# Fitting a minibinder to a Sphingomonas XRE family regulator

The surface we are covering is a stretch of neighbouring helices, rich in leucine, valine and alanine, with loops and charged side chains around its edges. It belongs to an XRE family transcriptional regulator from Sphingomonas, and our sequence may represent just one domain. Every structure and binding effect here comes from computation, not measurement.

Here is the target: MTKVREPATIEDTLMTVLGQLKIKEAAALLGRSAAYLQATTDPDKREQLSVRDLEQLDLAHHAKFGLGFPLYEALGRRLATSRAERFADAAEIGRRGAALARENGEAVTALLEAALVTGDRKRVEEALRQTEDVHREATSTMACLRAYLDRGAGTATAPDTS

And here is the starting binder, 67 residues long: SERRFRFRFRGRTFDMTLRELVKAFREAHRAFRSAKSPEDLLDAIETFLMWSEALVSALLSADDDDA

The predicted pose of the binder on its target:
């Protein structure tokens, strides 16, 4: 009875981003109608953001509010969830753990350096950049781990015959 | 004297100084690096992400001198 919860959808994230930027301003930024952008937030409708639209919205959101690139991260979570459902095994977990440990070490160093000298915008921006990389890899790794654990939880273990 | 940062995670409210956040972040990283099982690794990564987000948010707030 253990099901892994789905991460927030890209459409939910898009609705949040458009609300934060204000949909009329986002429409002007992209050269699209507000009605078109509203439709892209509904997963049942055909209207879709282009890759360039997604990039421009994330860049505008980042410039205005800081922290990360929410649409890019939402797409990454969706892809990681799909991959994890199909290919999670011990070898995949090992490879993802190694990648995360490498990126994690850089982010830890950057965050600790930023914490030692508060008010240093340059160090905070570097720490943010490193943290975004770790978040991306960690999201993939967590999806893989959840899929692996869900398969294990649903399987009765046969006695070892060897 | 130190500024405190408030946030919620898993239904719990945390109210911490930057120094306490740094300590929690370092401990979460250590747990992540030493996790031995998929269950422990999953929990450690989620915890590490939470503390990294809290620490980044606190650093951005201090840098911007947010009201």

The binder presents two helices to the target, with a strand near its N-terminus. Each variant is made from the best design so far, the current lead, and compared with it.

## Asp63 to Val

Changing Asp63 to Val is expected to strengthen the complex greatly. Near the end of the binder's second helix, aspartate rests against the target's Arg121. Valine keeps that contact and adds the target's Gly119 and Val124, so a nonpolar side chain probably suits this spot better than a charge.

The pose shifts too. The binder's Arg8, Phe9 and Leu60 pick up the target's Met1, Val4 and Leu128 respectively, while binder Val56 leaves target Thr131. This variant becomes the current lead.

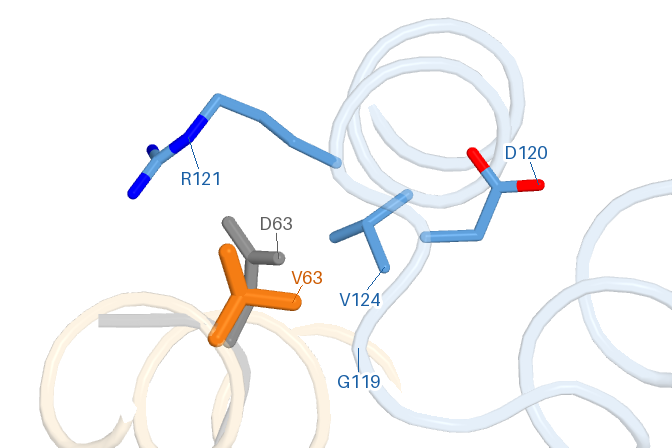
Asp63 to Val, with the old side chain gray, the new one orange, and the target's Gly119, Asp120, Arg121 and Val124 blue. In every panel, a dashed line is a polar contact in that particular model; only those that persist from model to model count as bonds in the text.

## Leu18 to Lys

Putting Lys in place of Leu18 weakens predicted binding. This first-helix leucine only grazes the target's Ala115 and Thr118, whereas lysine lies against Ala115 and hydrogen-bonds to its backbone. But the pose moves, and the binder's Arg8 and Phe9 lose their hold on the target's N-terminus. Those losses may outweigh the new bond, and we keep the current lead.

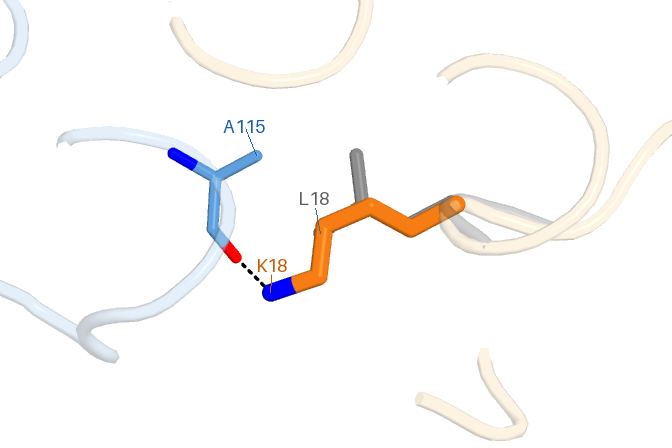
Leu18 to Lys beside the target's Ala115, with the old binder laid onto the new pose.

## Phe25 to Gly

The Phe25 to Gly change seems to hurt badly in the model. From the first helix, phenylalanine covers the target's Val108, Leu111 and Leu112; with glycine, the binder cannot be placed reliably. Removing the side chain presumably uncovers that hydrophobic patch, and glycine may also loosen the helix.

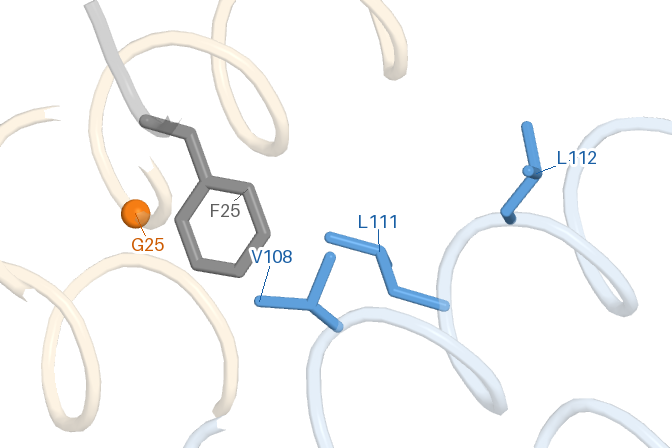
Phe25 to Gly, with the target's Val108, Leu111 and Leu112.

## Arg6 to Met, Phe25 to His, Lys36 to Arg, Leu59 to Phe

Following these substitutions, the binder is predicted to bind far more weakly, and its position is uncertain. Histidine brings polarity to the patch Phe25 covers. Phenylalanine may crowd the place where Leu59, on the second helix, meets the target's Ala114, Ala115 and Val124. The binder's Arg6 in the strand and Lys36 in a loop have little or no contact to lose, but we cannot single out a cause.

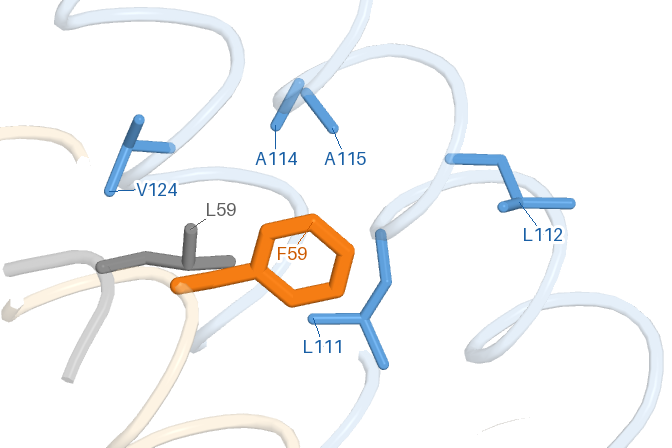
Leu59 to Phe among the target's Leu111, Leu112, Ala114, Ala115 and Val124.

## Phe7 to Gln, Leu18 to Trp, Glu39 to Val, Ala54 to His

Relative to the current lead, computed binding deteriorates sharply, and no dependable pose emerges. In the current lead, Phe7 in the strand touches the target's Thr2, and Glu39 on the second helix touches its Leu149. The other two positions make little or no contact, yet both receive larger rings. Lost packing and crowding are both plausible.

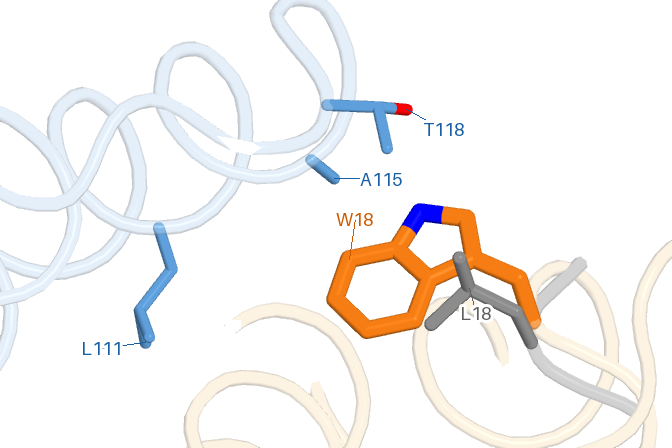
Leu18 to Trp near the target's Leu111, Ala115 and Thr118.

## Phe32 to His, Phe48 to Leu, Ser57 to Asp, Val63 to Ile

The predicted consequence of this set is a large loss, with no settled binding mode. The binder's Phe32, on the first helix, covers the target's Leu100, Ala101 and Asn104; Phe48, on the second, covers its Asn104, Val108 and Val134. Making one ring polar and removing the other could undo that shared packing. The added charge at binder position 57, near target Thr2, and the extra bulk at 63 may also contribute.

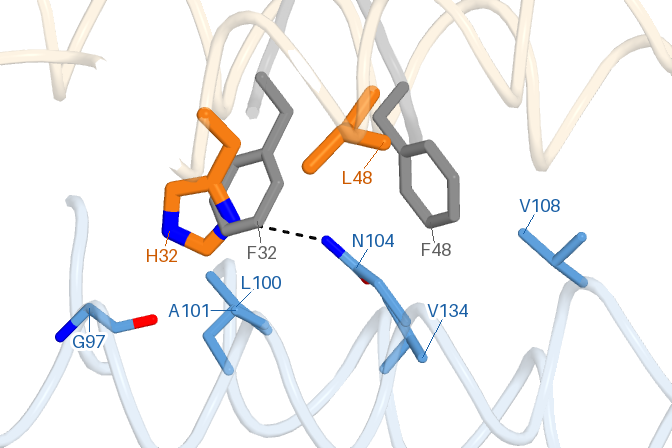
Phe32 to His and Phe48 to Leu, with the target's Leu100, Ala101, Asn104, Val108 and Val134.

## Arg26 to Gln, Glu39 to Gln, Val56 to Ala, Leu60 to Ile

Together these are expected to weaken the complex greatly. The binder's Gln26 still meets the target's Leu112, and Ile60 still meets its Val124 and Leu128. However, binder Ala56 scarcely reaches target Leu111 and Leu128, where valine makes firm contact. Binder Gln39 also draws back from target Leu149, and binder Leu49 loses target Met142. Thinner packing along the second helix is a reasonable explanation.

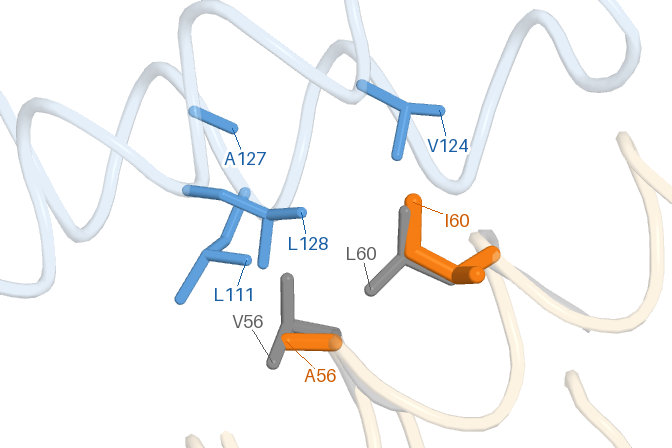
Leu60 to Ile and Val56 to Ala, facing the target's Leu111, Val124, Ala127 and Leu128.

## Leu41 to Ile

Swapping Leu41 for Ile weakens modelled binding. Both side chains, early in the second helix, meet the target's Leu145, so the local contact does not explain it. Elsewhere, the binder's Arg8, Phe9 and Val56 lose the target's Met1, Val4 and Leu128. Branching next to the backbone may subtly change how the helix sits.

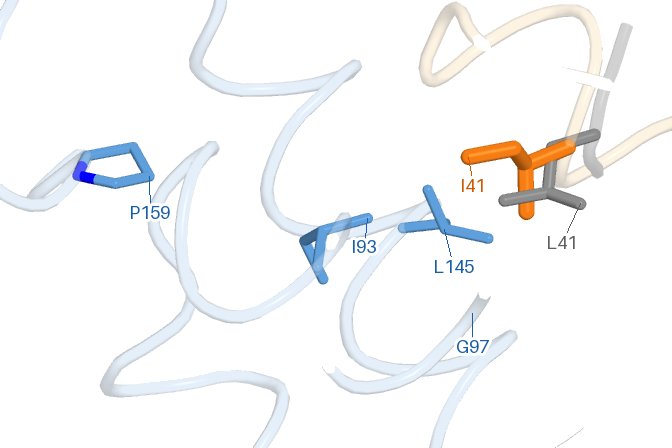
Leu41 to Ile, with the target's Ile93, Gly97, Leu145 and Pro159.

## Ala54 to Pro

The Ala54 to Pro change appears very damaging in the prediction. Neither residue steadily touches the target, but proline inside the second helix cannot donate a backbone hydrogen bond and probably distorts it. The binder's Phe48, Phe25 and Arg8 lose the target's Val108, Leu112 and Met1. Binder His29 gains a hydrogen bond to target Asn104, and binder Val56 regains target Thr131, apparently without compensating.

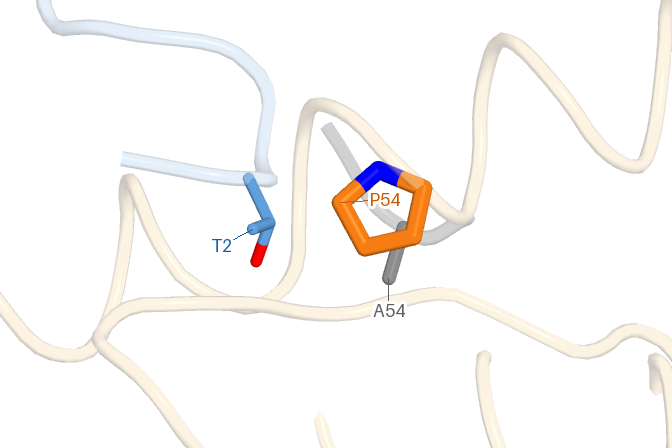
Ala54 to Pro, with the target's Thr2.

## Phe32 to Tyr, Leu41 to Phe, Phe48 to Tyr, Asp64 to Glu

With these substitutions, the binder is predicted to hold on far more weakly, and the model cannot place it with confidence. The tyrosines add hydroxyls to rings that lie on largely nonpolar target surface, and burying a hydroxyl without a partner is costly. Binder position 41 also grows beside target Leu145, and glutamate lengthens the side chain that forms a salt bridge with target Arg121. We cannot separate these effects.

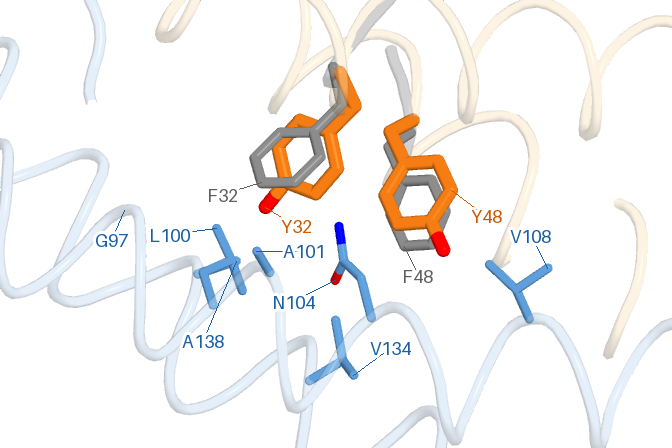
Phe32 to Tyr and Phe48 to Tyr, laid onto the earlier pose near the target's Leu100, Asn104, Val108 and Val134.

## Phe7 to Val, Phe32 to Met, Arg33 to Ile, Leu49 to Gln

Against the current lead, predicted binding declines. On the second helix, Gln49 keeps leucine's contacts with the target's His135 and Ala138, and hydrogen-bonds to the His135 backbone and Thr139, but gives up Met142. Binder Met32 merely brushes target Asn104, binder Val7 loses target Thr2, and position 33 remains marginal. Other strand contacts fade as well. The new hydrogen bonds seem insufficient to repay the lost packing.

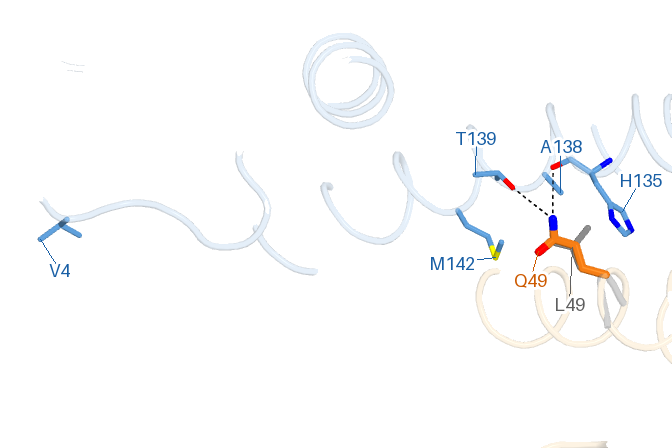
Leu49 to Gln, with the target's His135, Ala138, Thr139 and Met142.

## Phe7 to Met, Phe32 to Met, Leu42 to Val, Ile45 to Met

The computed result here is a large loss for the complex. On the second helix, Met45 retains isoleucine's partners, the target's Leu100, Ala138, Thr141 and Met142. The shorter Val42 keeps target Leu145 but loses Met142 and Arg146. Binder Met32 again makes only glancing contact, and the strand lets go of the target's N-terminus. The accumulated loss of packing probably matters.

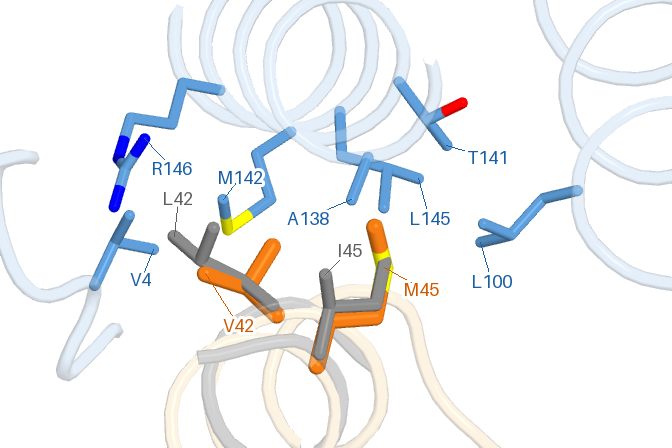
Ile45 to Met and Leu42 to Val, with the old binder laid onto the new pose, near the target's Leu100, Ala138, Met142 and Leu145.

## Phe9 to Gln, Phe32 to Met, Leu55 to Ala, Leu60 to Ala

This combination is expected to weaken the complex severely, and it yields no trustworthy pose. The alanines trim second-helix leucines that cover the target's Leu111, Val124 and Leu128. The binder also gives up the rings facing target Val4 and Leu100. All four substitutions remove hydrophobic bulk, so any or all could be responsible.

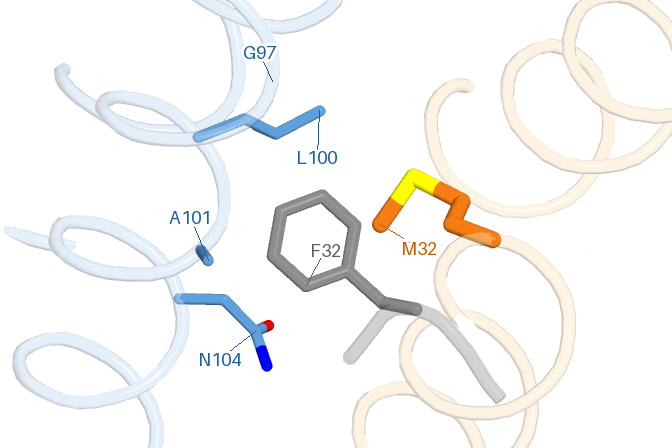
Phe32 to Met, with the target's Gly97, Leu100, Ala101 and Asn104.

## Phe25 to Ile

Replacing Phe25 with Ile leaves predicted binding about where it is. Isoleucine only skims the target's Leu111, and binder Leu60 loses target Leu128. Meanwhile, the binder's Val22 and His29 settle against the target's Leu112 and Asn104, perhaps making up the difference. A ring seems dispensable here, though the current lead stays.

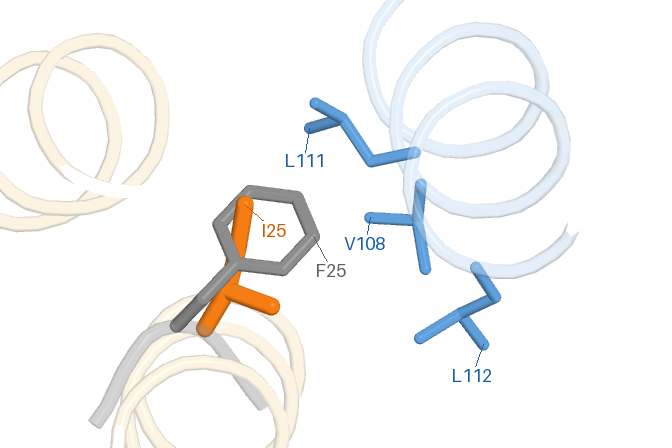
Phe25 to Ile, with the target's Val108, Leu111 and Leu112.

## Arg8 to Gln, Leu18 to Ile, Ser37 to Tyr, Ile45 to Trp

These changes seem to hurt considerably, leaving the modelled binder without a clear position. Ile45 is already surrounded by the target's Leu100, Ala138, Thr141 and Met142, so tryptophan may not fit. That remains an inference, because we also alter the binder's Arg8, which touches target Met1 and pairs its backbone with Thr2, along with peripheral Leu18 and Ser37.

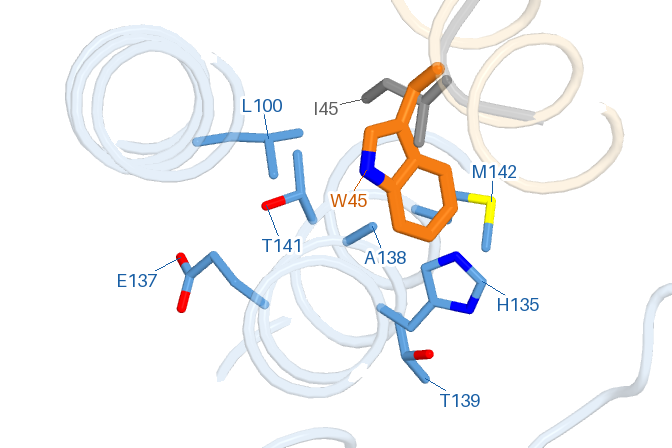
Ile45 to Trp, laid onto the earlier pose among the target's Leu100, Ala138, Thr141 and Met142.

## Phe25 to Leu

Following Phe25 to Leu, the binder is predicted to bind more strongly. Leucine keeps the target's Val108 and Leu111, while binder Val22 takes over target Leu112. Binder Val56 gains target Ala127, although binder Arg26 leaves target Leu112 and binder Ser52 loses its hydrogen bond to target His135. Leucine may reach the patch better than isoleucine while letting the helices sit more snugly than phenylalanine does. This becomes the current lead.

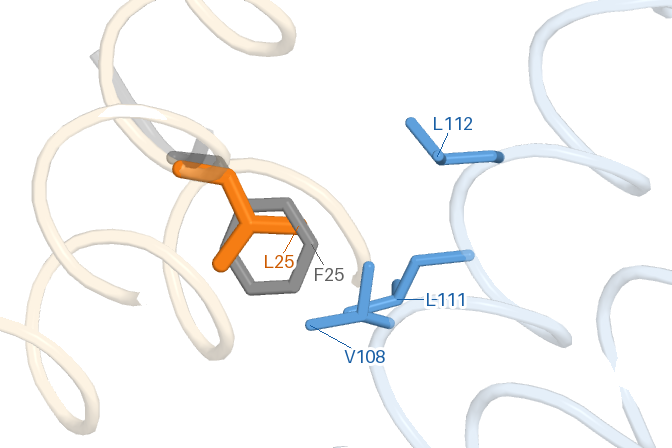
Phe25 to Leu, with the target's Val108, Leu111 and Leu112.

## Leu18 to Lys, Leu41 to Phe, Ala62 to Glu, Asp64 to His

Compared with the current lead, computed binding improves. The binder's Lys18 rests on the target's Ala115 and hydrogen-bonds to its backbone and to Thr118. Binder Phe41 keeps target Leu145 and extends to Gly97, where the absence of a side chain plausibly leaves room for a ring. At the end of the second helix, Glu62 gains contact with target Thr118, while His64 gives up the salt bridge to target Arg121.

Lys18 alone lowers predicted binding in the earlier background, and Phe41 also appears in a variant that fares badly. Context may therefore matter, and no single substitution gets the credit. We carry all four forward.

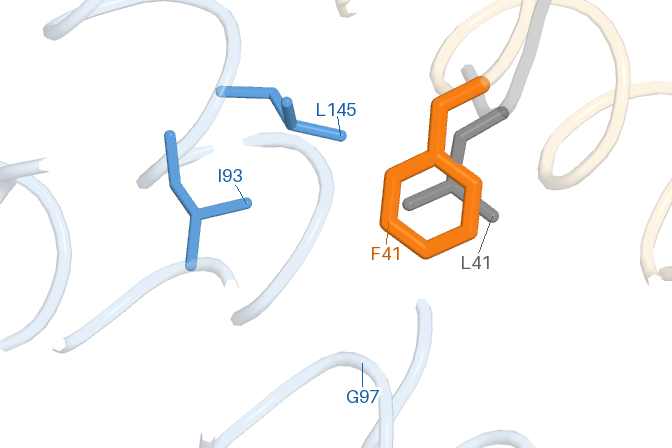
Leu41 to Phe, with the target's Ile93, Gly97 and Leu145.

## What this target asks of a binder

That last variant is the best overall, with a confidently modelled interface and much stronger predicted binding than the start. It carries Lys18, Leu25, Phe41, Glu62, Val63 and His64.

Here is its sequence: SERRFRFRFRGRTFDMTKRELVKALREAHRAFRSAKSPEDFLDAIETFLMWSEALVSALLSEVHDDA

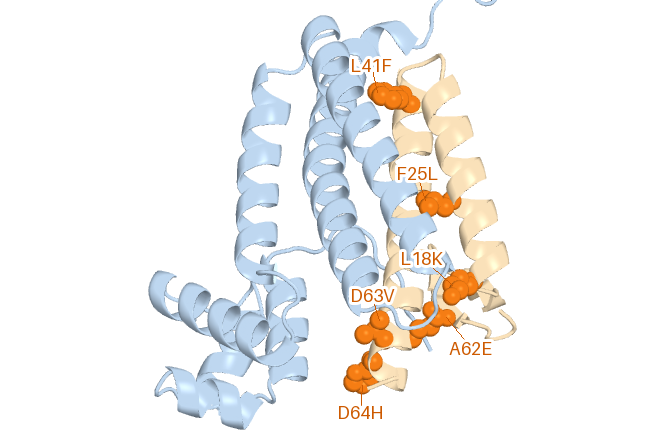
The final complex, with the target pale blue, the binder pale orange, and side chains that differ from the start as orange spheres.

The predictions favor continuous hydrophobic packing from both binder helices. The clearest single gains are valine at binder position 63, against the target's Gly119, Arg121 and Val124, and leucine at 25, against its Val108 and Leu111.

They also favor keeping the binder's Phe32 and Phe48 over the target surface around Asn104; Leu42, Ile45 and Leu49 along the helix bearing target Met142; and Leu55, Val56, Leu59 and Leu60 across target Leu111 to Leu128. That evidence is less direct, because these positions change only in groups. Phe41 beside target Gly97, and polar Lys18 and Glu62 beside target Thr118, are supported as part of a combination.

The predictions argue against glycine at binder position 25, isoleucine at 41 and proline at 54. More tentatively, they discourage trimming the buried hydrophobic side chains, making the central rings polar, or forcing tryptophan into position 45. A new hydrogen bond is no guarantee of better predicted binding when packing is lost elsewhere.